# An antibody Fv against an FCP1 homology domain-containing protein

Target, an FCP1 homology domain-containing protein from Candidatus Campbellbacteria (possibly a single domain of it): MNTKLLLSIREQIEKSKVKRNKYVIAFDLDETLWDFVPMDSDEEPKPIWDNIAVVNELFKDDSLAIVLYTSRRVEDFFETTSLLEKYGVKYHSLQFGKMKFDVLVDDKSVNPTA

Starting Fv: VH: EVQLVQSGAEVKKPGESLRISCKGSGYNVTSYYITWVRQMPGKGLEWMGRIKPKDSYTNYSPSFQGHVTISADKSISTAYLQWSSLKASDTAMYYCARLRLKKPPAFDYWGQGTLVTVSS VL: DIQMTQSPSSLSASVGDRVTITCRASQSLIFGVNWYQQKPGKAPKLLIYAASTLQSGVPSRFSGSGSGTDFTLTISSLQPEDFATYYCQQFYTPYDTTFGQGTKVEIK

The site on the target combines an acidic loop, including Asp42, Glu43 and Glu44, with a second loop at Arg73 to Asp76 and a helical stretch bearing Phe77, Phe78, Glu79, Ser82, Glu85 and Lys86. The binder's heavy chain initially meets the acidic loop and the helix, while its light chain lies mostly along the helix.

All structures and binding effects here are computed, and none is measured. Numbering runs sequentially along each chain, without an antibody numbering scheme. Each candidate is built on and compared with the current lead, at first the starting Fv.

## CDR-H2 beside the target's Glu44 and Lys86

The heavy-chain D55E variant shows much poorer predicted binding. Asp55 forms a salt bridge with the target's Lys86 while sitting near the like-charged Glu44. Glutamate keeps the charge and adds a methylene, yet the complex cannot be placed reliably. The extra reach may upset the balance between attraction and repulsion.

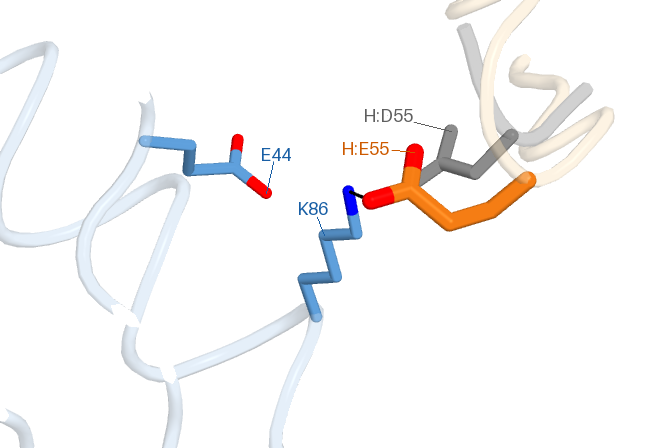
Heavy-chain D55E near Glu44 and Lys86, with the old side chain gray, the new one orange and target residues blue. Only one of the repeated predictions is pictured each time, with dashes for its possible hydrogen bonds; the discussion ignores those that don't recur across predictions.

Once heavy-chain K52Y is introduced, the Fv is predicted to become a tighter binder. Lys52 makes a salt bridge with the target's Glu44, whereas Tyr52 packs against it. A neutral ring may suit a spot with both target charges nearby. Elsewhere, light-chain Ile30 reaches the target's Val74 and light-chain Tyr95 gains a hydrogen bond to its Glu85, while heavy-chain Asn28 and light-chain Pro94 give up some packing. This candidate becomes the current lead.

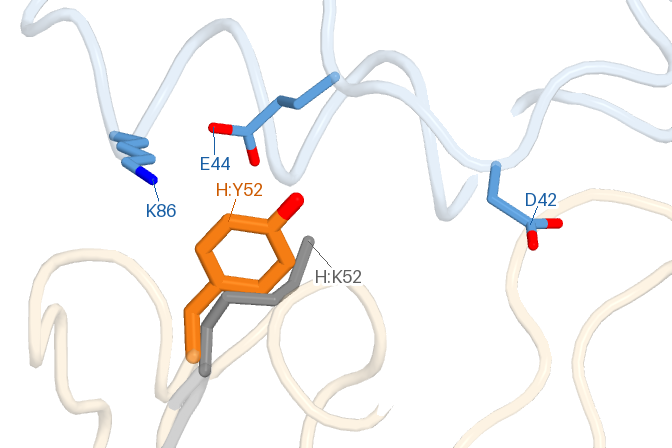
Heavy-chain K52Y with the target's Asp42, Glu44 and Lys86.

## Around the target's Phe78 and Asp42

For heavy-chain P105W, the computed verdict is strongly detrimental. Pro105 in CDR-H3 rests on the target's Phe78, and the tryptophan version has no dependable docking arrangement. The indole may be too bulky, or the loop may need proline's backbone constraint.

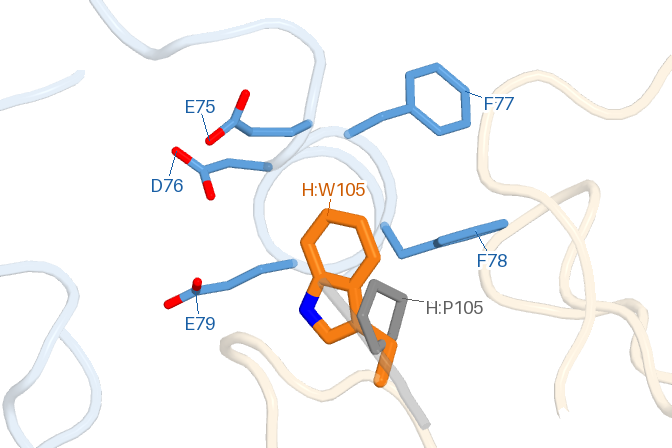
Heavy-chain P105W beside target residues Glu75 through Glu79.

If heavy-chain Y32H is made, predicted binding stays put. Tyr32 in CDR-H1 both packs on and hydrogen-bonds to the target's Asp42, while histidine keeps only the packing. Light-chain Ile30 also leaves the target's Val74. Neither lost contact appears essential, and the current lead is unchanged.

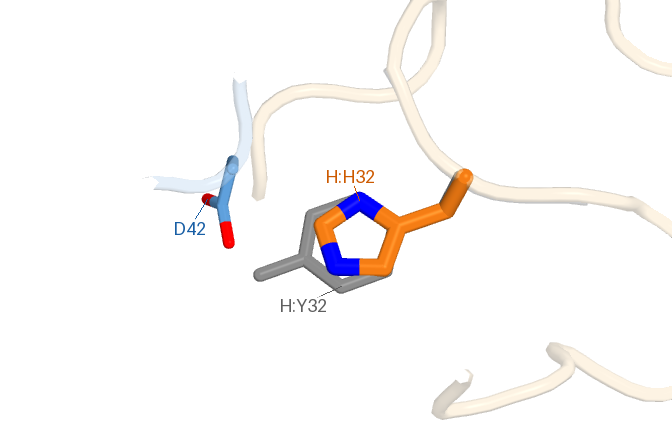
Heavy-chain Y32H next to the target's Asp42.

The predicted effect of light-chain F91H is weaker binding. Both rings at this CDR-L3 position lie against the target's Phe78, but the smaller, more polar imidazole is presumably a poorer partner for a hydrophobic face. The light-chain Ile30 contact goes too, though that also happens with the neutral Y32H.

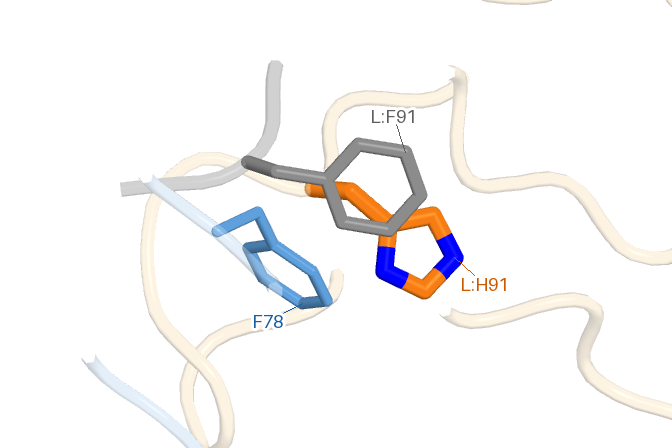
Light-chain F91H against the target's Phe78.

With heavy-chain L99F, modelled binding comes out weaker than for the current lead. Leucine and phenylalanine both touch the target's Phe78 from CDR-H3. However, heavy-chain Arg50 loses its hydrogen bond to the target's Ser82, and light-chain Ile30 again loses its contact. The larger ring may nudge the Fv out of position.

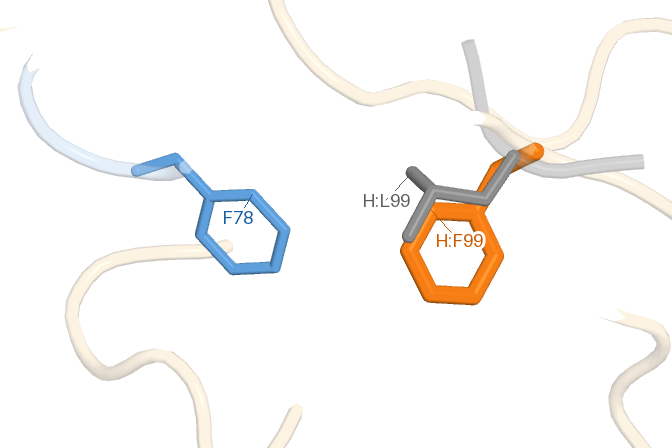
Heavy-chain L99F against the target's Phe78.

## Across the heavy-chain loops and CDR-L3

The variant combining heavy-chain S31A + D55S with light-chain Y92F shows far poorer predicted binding. Originally, heavy-chain Ser31 touches the target's Asp42, heavy-chain Asp55 pairs with its Lys86, and light-chain Tyr92 only grazes the helix. No trustworthy complex emerges for the variant. Serine cannot keep the salt bridge, a plausible cost, but the three mutations cannot be separated.

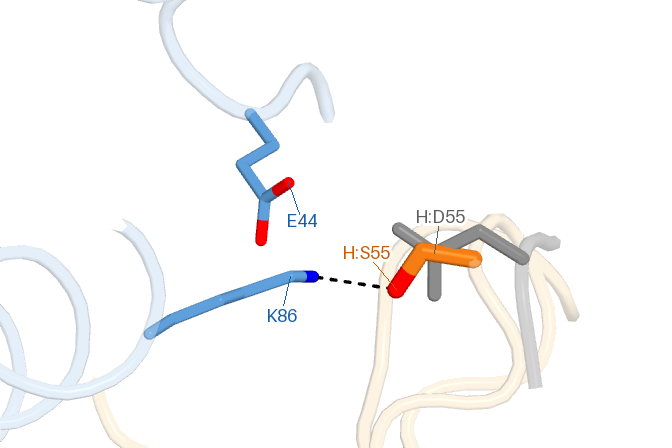
Heavy-chain D55S with the target's Glu44 and Lys86.

Once heavy-chain Y32T + Y52W + L101F is introduced, the Fv is expected to become a weaker binder. Tyr32 contacts the target's Asp42, Tyr52 its Glu44, and Leu101 its Phe78 and Glu79. Shrinking the first and enlarging the other two leaves the binding arrangement uncertain, and no single mutation can be blamed.

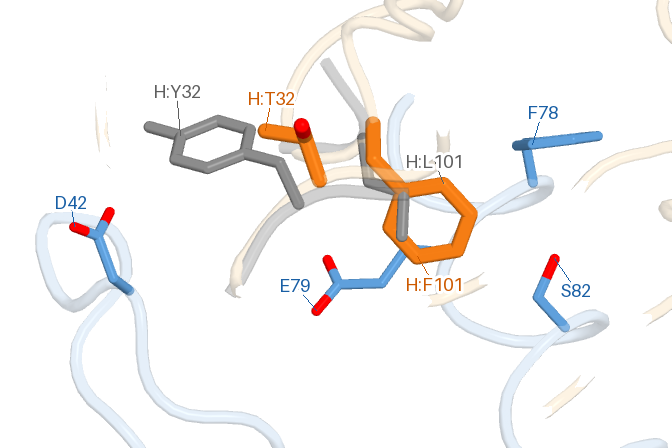
Heavy-chain L101F and Y32T with the target's Asp42, Phe78, Glu79 and Ser82.

The computed verdict on light-chain Y92D is detrimental. Tyr92 brushes the target's Phe77, Phe78 and Thr81, while aspartate makes no lasting contact. Light-chain Pro94 shifts from the target's Ser82 to Phe78, and the heavy-chain Arg50 and light-chain Ile30 contacts disappear. Tyrosine may support the neighbouring loops, and added negative charge probably suits this acidic site poorly.

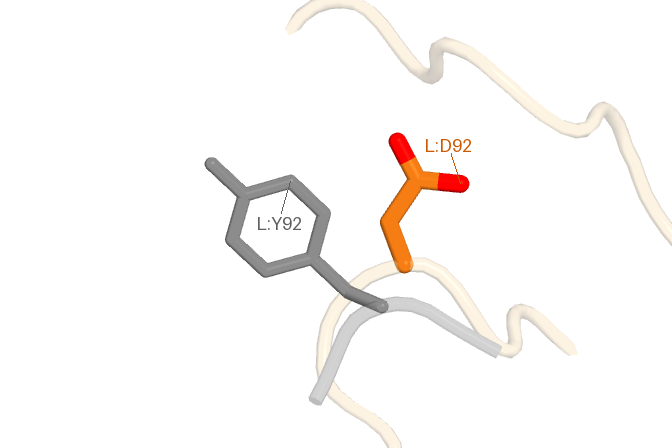
Light-chain Y92D, with no target residue near enough to be drawn.

## Along the target's helix and the loops beside it

If light-chain F31L is made, predicted binding goes up. Phe31 in CDR-L1 packs on the target's Phe77 and Phe78. Leucine keeps both contacts and adds Glu75, although light-chain Ile30 lets go of the target's Val74. A branched aliphatic side chain may fit here more easily than a flat ring. This candidate, carrying K52Y as well, becomes the current lead.

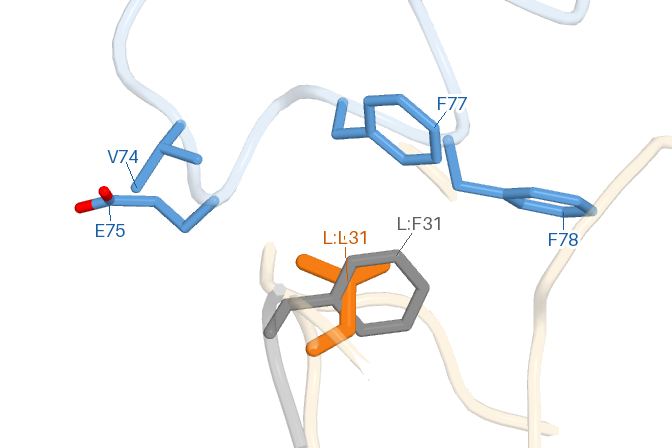
Light-chain F31L among the target's Val74, Glu75, Phe77 and Phe78.

The expected effect of heavy-chain Y57H + P105Y with light-chain P94Q is much weaker binding. Heavy-chain His57 keeps tyrosine's packing on the target's Lys86 and adds a hydrogen bond to Glu85. Heavy-chain Tyr105 touches the target's Glu79 as well as Phe78, while light-chain Gln94 keeps proline's contact with Glu85 but drops Ser82.

Other contacts form too, but heavy-chain Tyr32 leaves the target's Asp42 and heavy-chain Lys102 loses its hydrogen bond to the target's Ser41 backbone. Replacing two prolines may reshape the loops, though no mutation is isolated here.

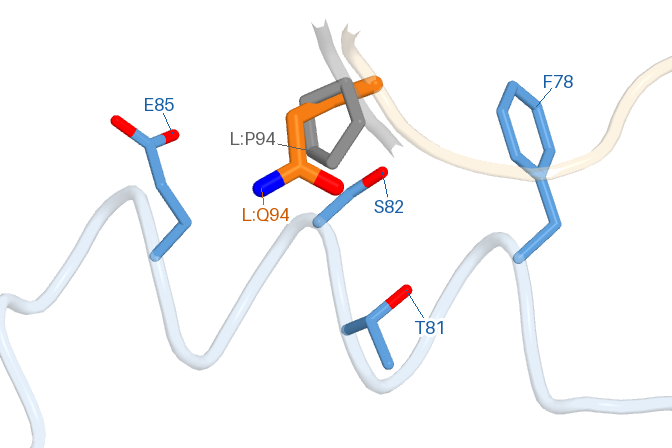
Light-chain P94Q with the target's Phe78, Thr81, Ser82 and Glu85.

With heavy-chain Y32H, now on the F31L background, computed binding comes out about equal to the current lead's. Histidine again preserves packing on the target's Asp42 without tyrosine's hydrogen bond. The mutation is not kept at this step.

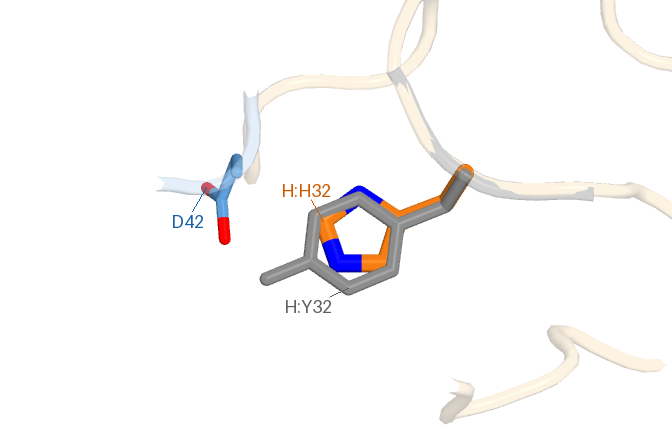
Heavy-chain Y32H beside the target's Asp42.

The heavy-chain Y57E variant shows far poorer predicted binding. Tyr57 in CDR-H2 lies against the target's Lys86. Glutamate could in principle pair with that lysine, but no reliable complex is obtained. It removes a broad packing surface and may be repelled by the target's adjacent Glu85.

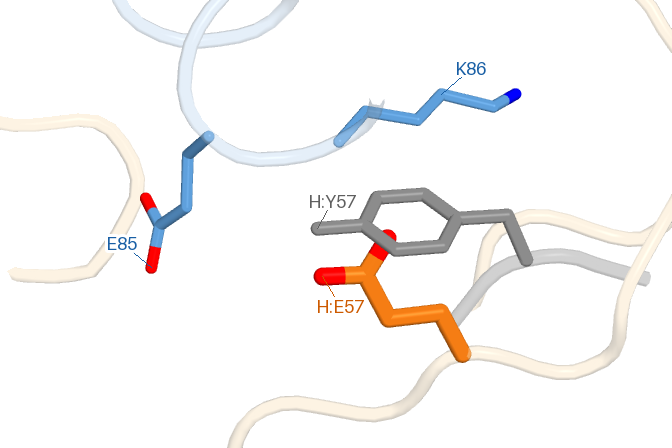
Heavy-chain Y57E near the target's Glu85 and Lys86.

## Heavy-chain loops at the target's acidic residues

Once heavy-chain Y32H + T58I + K103G is introduced, the Fv is predicted to become a tighter binder. His32 keeps the packing on the target's Asp42 without the hydrogen bond, and heavy-chain Asn28 regains contact there. Neither Thr58 nor Ile58 steadily touches the target. Lys103, initially paired with the target's Glu75, has no persistent contact in the current lead, whereas Gly103 hydrogen-bonds through its backbone to the target's Asp76.

Glycine's flexibility may permit that approach. Since Y32H alone is neutral, the gain probably involves K103G, T58I or the combination, but neither is tested singly. All three mutations enter the current lead.

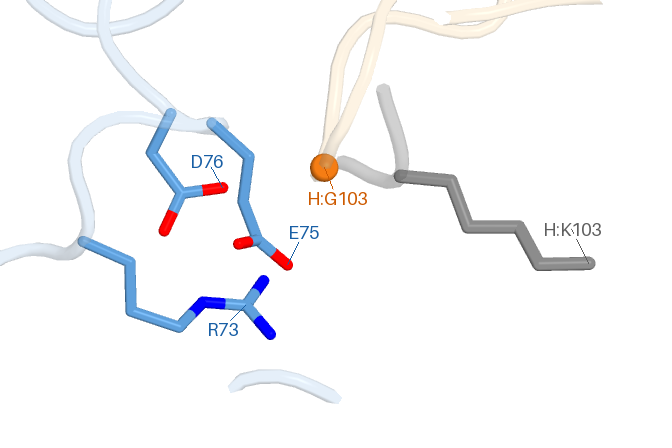
Heavy-chain K103G with the target's Arg73, Glu75 and Asp76.

For heavy-chain Y52R, the computed verdict is detrimental. Arginine packs on the target's Glu44, as tyrosine does, and adds a salt bridge. It also brings positive charge near the target's Lys86, and heavy-chain Arg50 loses its bond to the target's Ser82. Tyrosine is predicted to outperform both lysine and arginine, suggesting that a cation costs more here than its salt bridge returns.

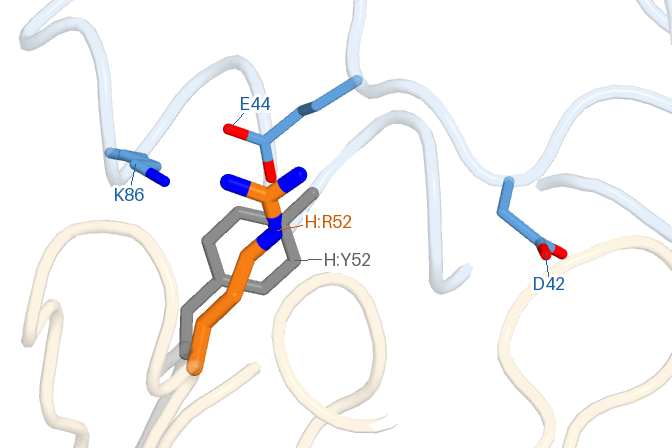
Heavy-chain Y52R with the target's Asp42, Glu44 and Lys86.

If heavy-chain Y33F is made, predicted binding goes down. Tyr33 in CDR-H1 only skims the target's Glu44 and Lys86, and phenylalanine holds no steady contact. The hydroxyl may suit these charged surroundings, but such slight contacts do not really explain the loss.

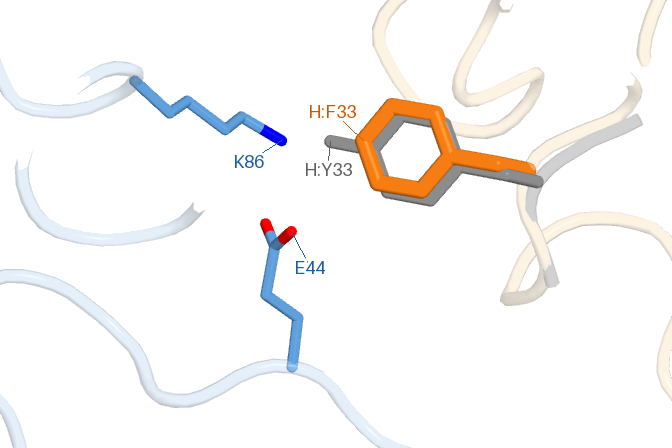
Heavy-chain Y33F near the target's Glu44 and Lys86.

## The resulting interface

The best design carries heavy-chain Y32H + K52Y + T58I + K103G and light-chain F31L. Its predicted binding is far better than the starting Fv's, and its interface is modelled with confidence.

Final Fv: VH: EVQLVQSGAEVKKPGESLRISCKGSGYNVTSHYITWVRQMPGKGLEWMGRIYPKDSYINYSPSFQGHVTISADKSISTAYLQWSSLKASDTAMYYCARLRLKGPPAFDYWGQGTLVTVSS VL: DIQMTQSPSSLSASVGDRVTITCRASQSLILGVNWYQQKPGKAPKLLIYAASTLQSGVPSRFSGSGSGTDFTLTISSLQPEDFATYYCQQFYTPYDTTFGQGTKVEIK

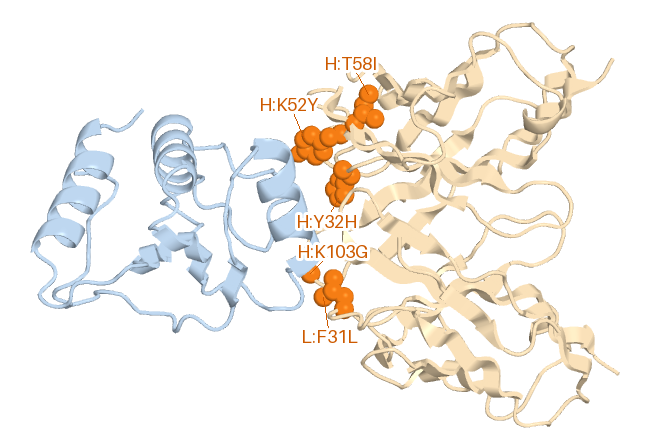
The whole final complex, with the target pale blue, the binder pale orange and side chains that differ from the start as orange spheres.

## What this target wants from a binder

Around the target's Phe77 and Phe78, the predictions favor hydrophobic side chains of fitting size: light-chain Leu31 and Phe91, and heavy-chain Leu99, Leu101 and Pro105. Along the rest of the helix, light-chain Pro94 and Tyr95 meet the target's Glu85, and heavy-chain Arg50 hydrogen-bonds to its Ser82, a bond lost in several candidates predicted to be weaker.

At the target's Glu44 and Lys86, they favor neutral tyrosines at heavy-chain positions 52 and 57, with a short aspartate at 55. Heavy-chain Lys54 pairs with the target's Glu43, Lys102 bonds to the acidic loop's backbone, and Gly103 offers its own backbone to the target's Asp76. Heavy-chain position 32 accepts tyrosine or histidine against the target's Asp42.

The predictions argue against large rings at heavy-chain 99 and 105, cations at heavy-chain 52, glutamate at heavy-chain 55 or 57, histidine at light-chain 91 and aspartate at light-chain 92. They also favor keeping heavy-chain Tyr33 and light-chain Tyr92, even though both only graze the target.